# A minibinder against a HicB-like antitoxin

The surface this binder covers consists mainly of the target's N-terminal strand and one face of a helix. The strand offers backbone hydrogen bonds, while the helix mixes hydrophobic and charged side chains. The target is a HicB-like antitoxin domain-containing protein from the Microgenomates group.

Target sequence: MKIAAPMTVKIMIDKRSKDAPFVAYTPELDVASCGPTEDKARQNLHEAIEIVLEEAERKGRLKELLEELGFQKKKGRLIPPRVTFETFLFPKIRLT

Starting binder, 85 residues: DDRAAALVSLPDAGAGDAFQGIFVYQDEDGLQVLDLSFRLDSDDRVVATLDAPASVIDDPDIREDIRDALEHFLGTDDFDVEFVQ

Structure prediction before any mutation:
């Protein structure tokens, strides 16, 4: 199966983690990884994506995985699921 | 439109003017996961930059496939693509 698709990466900070506070997540594949820096978390995410996709392909389950994640074929192109991010303004709340 | 300014529980990412993501390319020869970013140049033209190995940069068929997927993603052909190593 051929894949050629841009995908979203969200970088988050988990300040509770001492060793790997940066978390990188791609919602289209539902894969996350973490690291001590943003760049390392992103690099670790690349490796995690490779493992997930290569394992699914090796097991003959890549098409099933992508369909479960919401990918669709249209006009010979594999279309990623729609991902939308919204930021909401909250009234002044205290975080304790 | 102050949506991004309201969340103080997370540090700002610092990438407010640029989209950063990845591009996943797989064919029968293998799988590539590339860093993708978007910026505006001096003429406000969108430039997509991919960090890519020589196997991608030197293959015009792969570059065309990436271009086509980005056109679909952006909904326009009014942009440039850069490949950097």
């Amino acid at each position: 199966m051929k894949i050629a698709a841009p995908m979203t990466v969200k970088i988050m900070i988990d300040k509770r983690s001492k060793d790997a506070p940066f978390v990188a997540y791609t919602p289209e594949l539902d894969v996350a990884s973490c690291g001590p820096t943003e760049d390392k978390a992103r690099q670790n995410l690349h490796e995690a994506i490779e493992i997930v996709l290569e394992e699914a392909e090796r097991k003959g389950r890549l098409k099933e995985l992508l369909e479960e994640l919401g990918f669709q074929k249209k006009k010979g192109r594999l279309i990623p699921p729609r991902v939308t991010f919204e930021t909401f303004l909250f009234p002044k709340i205290r975080l304790t | 439109d102050d949506r991004a300014a309201a969340l103080v529980s997370l540090p700002d990412a610092g990438a407010g003017d640029a989209f950063q993501g990845i591009f996943v390319y797989q064919d029968e020869d293998g799988l590539q996961v590339l860093d993708l970013s978007f910026r505006l140049d001096s003429d406000d033209r969108v430039v997509a930059t991919l960090d890519a190995p020589a196997s991608v940069i030197d293959d015009p068929d792969i570059r065309e496939d990436i271009r086509d997927a980005l056109e679909h993603f952006l909904g326009t052909d009014d942009f440039d693509v850069e490949f950097v190593q």

The binder's first strand pairs with the target strand, its second strand lies against the target helix, and its third helix covers target Lys2, Ala4 and Pro6. All structures and binding effects here are computed, not measured. Each step is made on the best design so far and compared with it.

## The binder's helices and second strand

Q: Step 1 makes the mutation D65R in the third helix. What happens?

A: The predicted effect is strongly negative, and the mutation is dropped. Binder Asp65 forms a salt bridge with target Lys2, whereas the variant has no reliable placement on the target. Arginine probably turns an attraction between opposite charges into a repulsion.

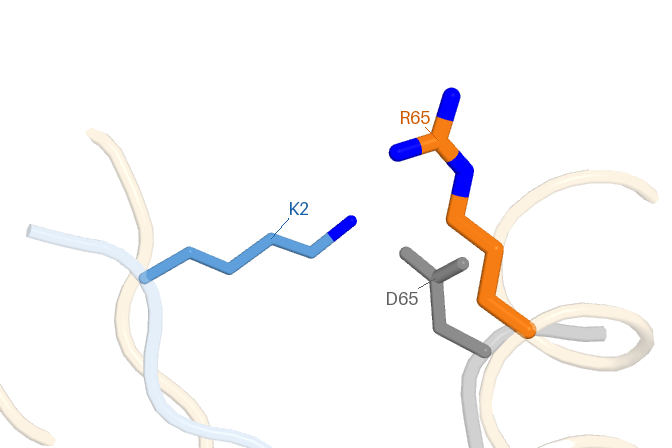
D65R near target Lys2, overlaid on the earlier pose, with the old side chain gray, the new one orange and target residues blue. These views use one predicted model apiece and draw its polar contacts as dashes; the text goes by what most predictions agree on, which may be fewer bonds.

Q: How does L7Y, in the first helix, fare in step 2?

A: It underperforms in silico, so Leu7 stays. The leucine has no consistent target contact, while the tyrosine rests against target Phe85. This added contact does not explain the decline.

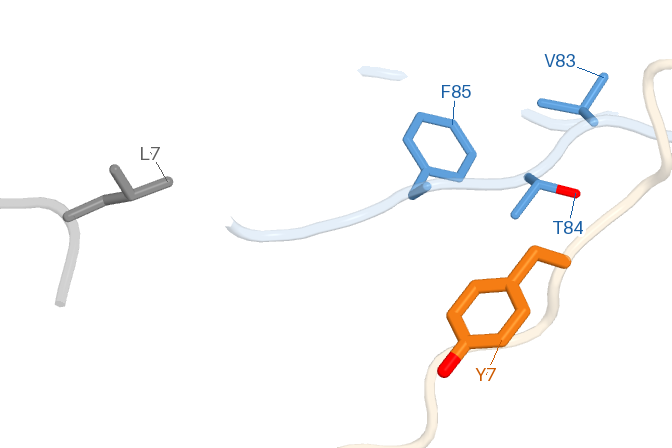
L7Y near target Val83, Thr84 and Phe85, with the old binder overlaid on the new pose.

Q: Step 3 puts L34G in the second strand. What follows?

A: The modelled interaction gets weaker, and Leu34 is retained. It only grazes target His46, yet the glycine variant's pose is uncertain. Glycine is flexible and a poor strand former, so it may loosen the binder's own sheet.

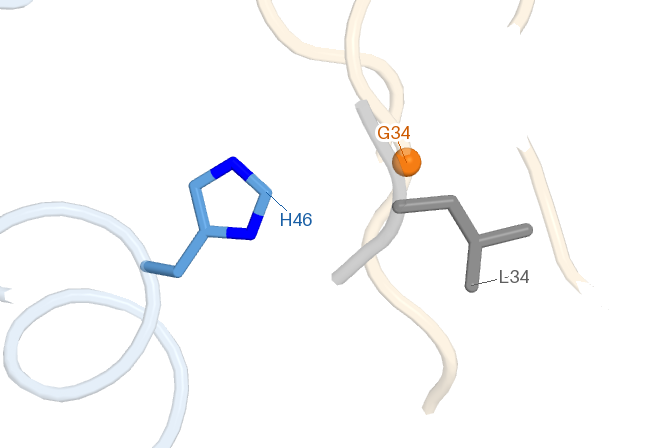
L34G beside target His46.

Q: What does S9W, in the first helix, do in step 4?

A: It is predicted to weaken binding greatly and is discarded. Binder Ser9 makes no lasting target contact, and the variant cannot be placed with confidence. No lost contact accounts for this, though the bulky ring may crowd its surroundings.

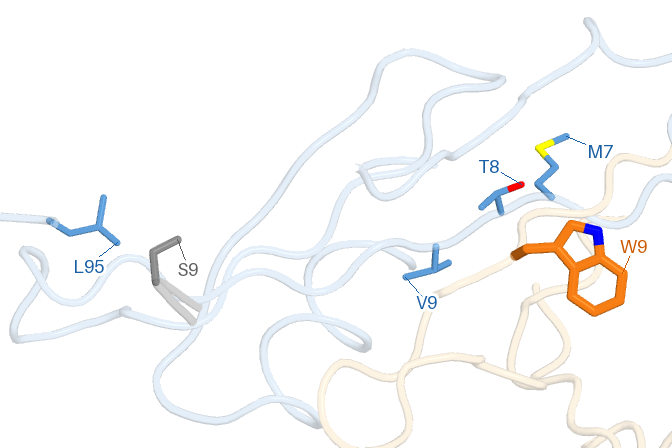
S9W overlaid on the earlier pose, with target Met7, Thr8, Val9 and Leu95.

## Contacts along the target's strand and helix

Q: Step 5 combines A6W in the first helix with V24Y in the first strand. How does the pair do?

A: The variant is predicted to bind far more weakly, and neither mutation is kept. Binder Ala6 has no regular target partner, but Val24 nestles against target Ile3 and Met7 and shares a backbone hydrogen bond with Ala5. No dependable pose emerges afterwards. Tyrosine may be too large here, although the tryptophan could also be responsible.

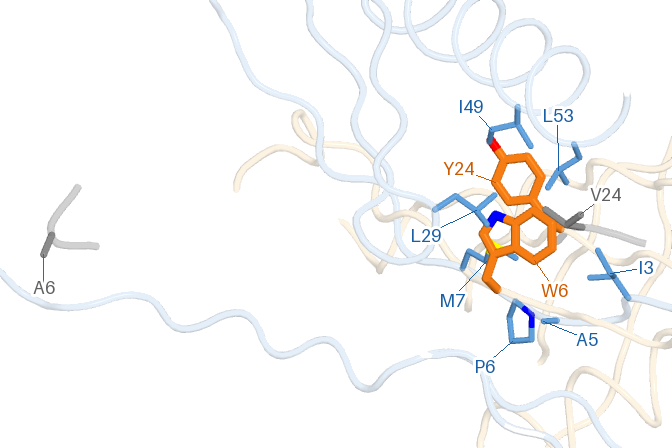
V24Y and A6W overlaid on the earlier pose, with target residues including Ile3, Ala5 and Met7.

Q: Step 6 pairs V33Q in the second strand with D65Q in the third helix. What is the result?

A: The modelled interaction gets much weaker, so both are dropped. Binder Val33 lies against target His46 and Ile49, and its backbone hydrogen-bonds to His46. The variant's contacts are uncertain. One glutamine replaces a hydrophobic group and the other removes the charge facing target Lys2, so either could be costly.

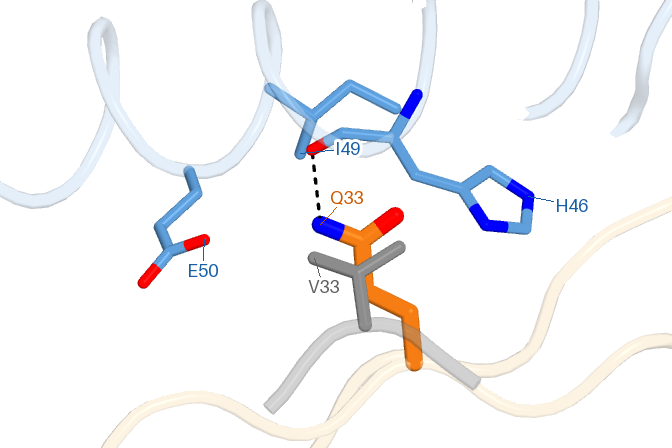
V33Q with target His46, Ile49 and Glu50.

Q: What about V33A alone, in step 7?

A: The predicted effect is negative, and Val33 stays. The variant lacks a trustworthy pose. Alanine is still nonpolar but probably too short to cover target His46 and Ile49 as valine does.

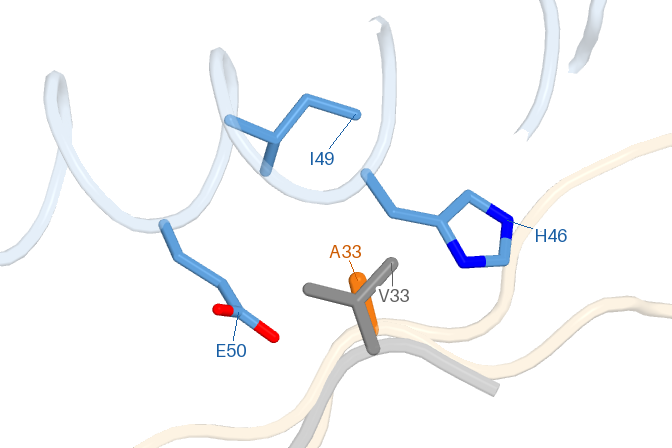
V33A with target His46, Ile49 and Glu50.

Q: Step 8 introduces A69V in the third helix. How does it compare?

A: It underperforms in silico by a wide margin and is set aside. Binder Ala69 sits against target Ala4, and with valine no clear binding arrangement appears. The helix may approach the target too closely to admit a branched side chain, and valine also suits helices less well.

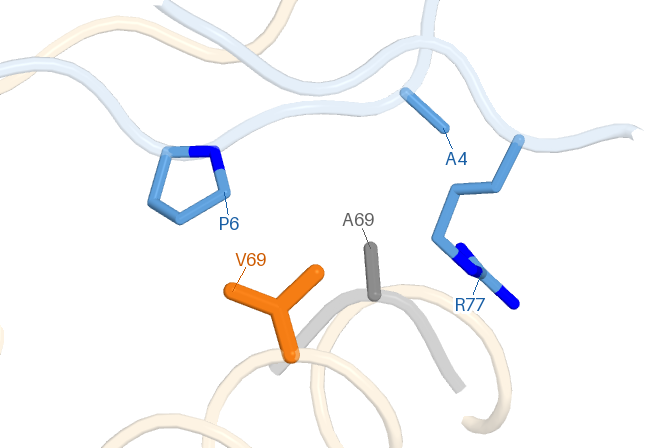
A69V overlaid on the earlier pose, with target Ala4, Pro6 and Arg77.

## The binder's first strand and third helix

Q: Step 9 joins V24L in the first strand with F73L in the third helix. What happens?

A: The pair is predicted to weaken binding and is not carried forward. Binder Val24 contacts target Ile3 and Met7, and binder Phe73 covers target Pro6, but the leucines' contacts cannot be established. Both mutations preserve hydrophobicity, which suggests that shape matters at one position or both.

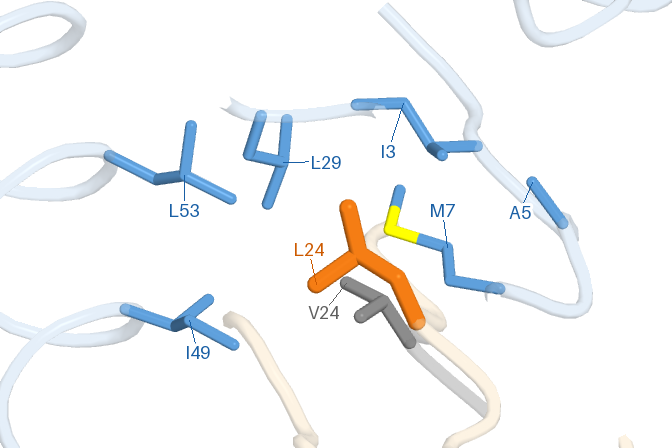
V24L with target residues including Ile3, Ala5 and Met7.

Q: What comes of G21V with Y25W, both in the first strand, in step 10?

A: The predicted effect is strongly negative, and both are discarded. Binder Gly21 only brushes target Met7 and Val9, while Tyr25 lies over target Lys2 and Ala4. The variant has no well-defined pose. Both mutations add bulk, but their effects cannot be separated.

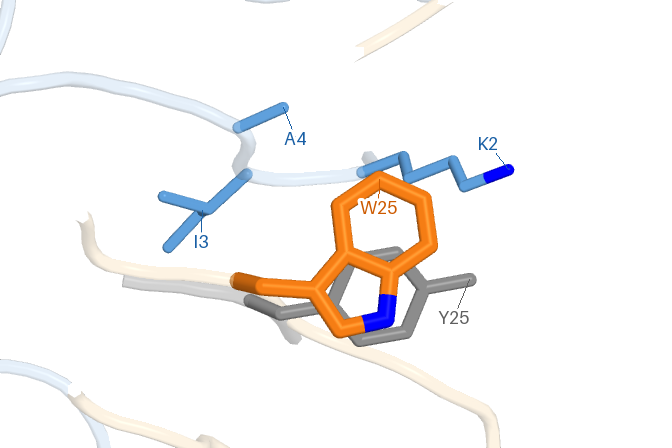
Y25W with target Lys2, Ile3 and Ala4.

Q: Step 11 places Q26M in the first strand. How does it fare?

A: The variant is predicted to bind far more tightly and becomes the best design so far. Binder Gln26 touches target Ile3, pairs with its backbone and hydrogen-bonds to Glu57. Methionine keeps both Ile3 contacts and trades the bond to Glu57 for packing against target Glu57 and Leu62. A flexible nonpolar chain probably suits this partly hydrophobic site better than an amide, which is costly to remove from water.

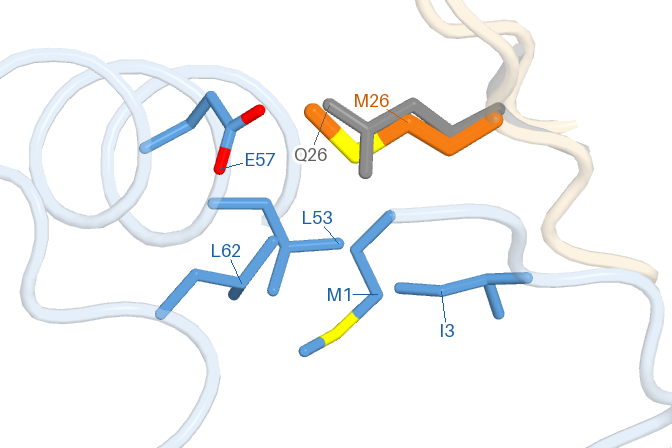
Q26M with target Met1, Ile3, Leu53, Glu57 and Leu62.

Q: With Met26 in place, what does D65P do to the design in step 12?

A: The modelled interaction gets much weaker, so Asp65 remains. The variant cannot be reliably positioned. Like arginine and glutamine, proline cannot form the salt bridge to target Lys2, and it may also distort the third helix.

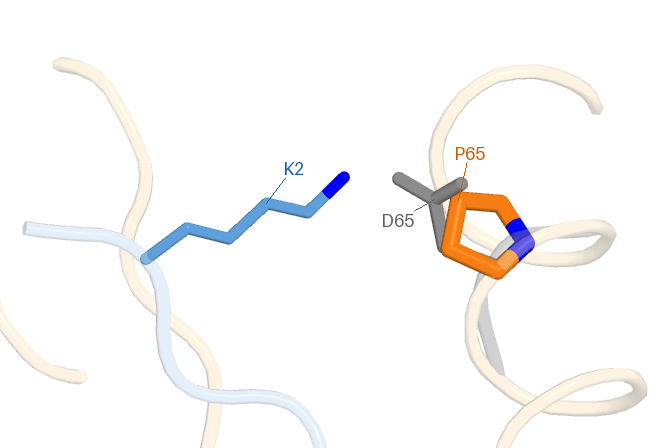
D65P overlaid on the earlier pose, beside target Lys2.

Q: Step 13 makes G21H in the first strand. What is the effect?

A: It outperforms the best design so far in silico and is kept. Glycine lightly touches target Met7 and Val9, and histidine adds equally faint contacts with Thr8 and Arg42. Nearby, binder Gln20 gains a backbone hydrogen bond with target Val9 and a hydrogen bond to Glu38, while binder Ile22 now reaches target His46. The benefit may therefore be indirect, through better seating of the neighbouring residues.

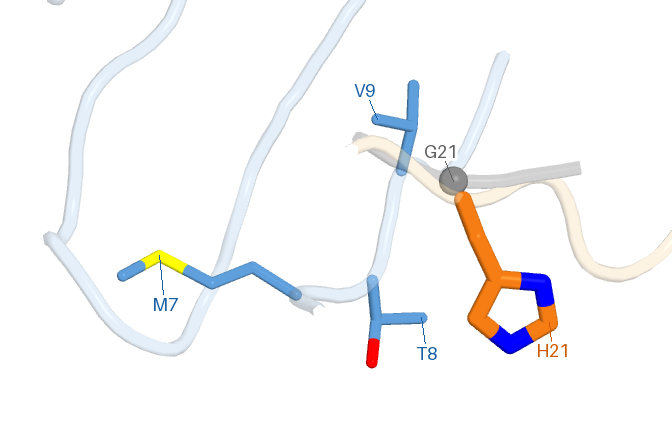
G21H with target Met7, Thr8 and Val9.

Q: How does I22Y, one position along, do in step 14?

A: It is predicted to weaken binding sharply, and Ile22 stays. Both residues pair with the backbone of target Met7 and contact Met7 and Val9. Tyrosine adds contact with target Ile49 and a hydrogen bond to the Arg42 backbone, but loses the packing against His46. Binder Asp35 also loses its hydrogen bond to that histidine. The ring may disrupt more around His46 than its new contacts repay.

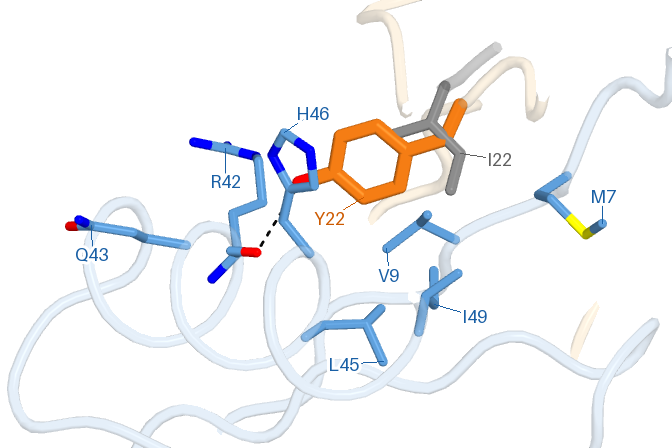
I22Y with target residues including Met7, Val9, Arg42, His46 and Ile49.

Q: Step 15 combines A6G in the first helix with Q20E in the first strand. What follows?

A: The predicted effect is positive, and both are carried forward. Binder position 6 has no consistent target contact before or after. Glu20 keeps the backbone bond with target Val9 and forms a salt bridge with Arg42, where glutamine makes a hydrogen bond. It also gives up the bond to target Glu38, now a nearby like charge. The pose shifts, and binder Asp35 loses a salt bridge to Arg42 while binder Leu36 leaves target Pro6. The new salt bridge may outweigh these costs, but neither mutation is tested alone.

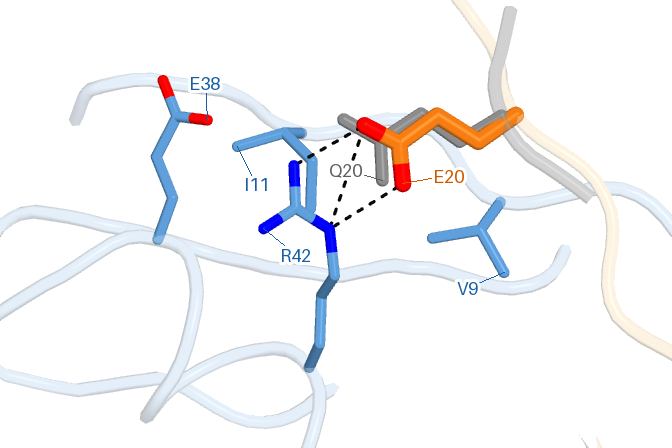
Q20E with target Val9, Ile11, Glu38 and Arg42.

Q: What does H72D, in the third helix, do in step 16?

A: Predicted binding is essentially unchanged, so His72 is retained. Histidine rests against target Arg77, whereas aspartate touches Lys75 and forms salt bridges with both. The pose shifts and binder Leu36 regains target Pro6, but binder Tyr25 loses contact with target Lys2, and binder Val33 loses its backbone bond to target His46. The gains and losses plausibly cancel.

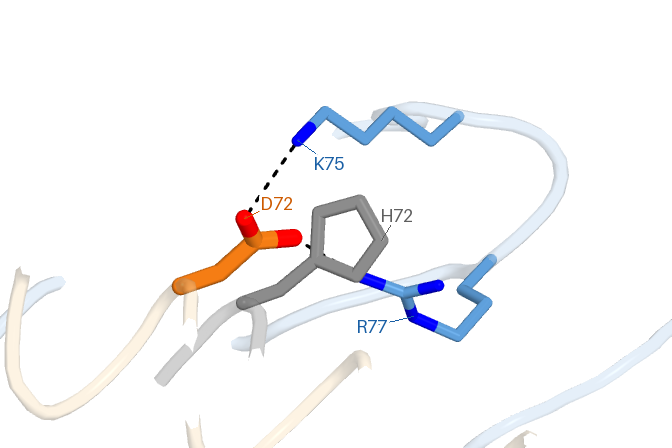
H72D with target Lys75 and Arg77.

## The whole interface

The best design overall carries A6G, Q20E, G21H and Q26M. It is predicted to bind far more tightly than the start, and its interface is modelled with confidence.

Final sequence: DDRAAGLVSLPDAGAGDAFEHIFVYMDEDGLQVLDLSFRLDSDDRVVATLDAPASVIDDPDIREDIRDALEHFLGTDDFDVEFVQ

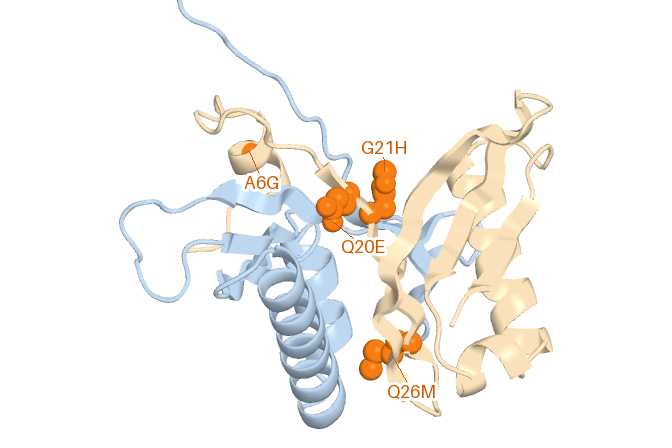
The final complex, with the target pale blue, the binder pale orange and side chains that differ from the start as orange spheres.

The predictions favor a binder strand that pairs with target Ile3, Ala5, Met7 and Val9 through positions 26, 24, 22 and 20. The clearest gain is a flexible hydrophobic side chain, methionine, at 26. Histidine is favored over glycine at 21, and isoleucine over tyrosine at 22. Valine at 24 and an acid at 20, facing target Arg42, have support only from paired mutations.

Around that strand, the predictions favor an acid at binder position 65 for target Lys2, a small alanine at 69 against target Ala4, and valine at 33 against target His46 and Ile49. They argue against losing the charge at 65, adding bulk at 22 or 69, trimming 33 or 34, and placing large aromatic rings at 7 or 9.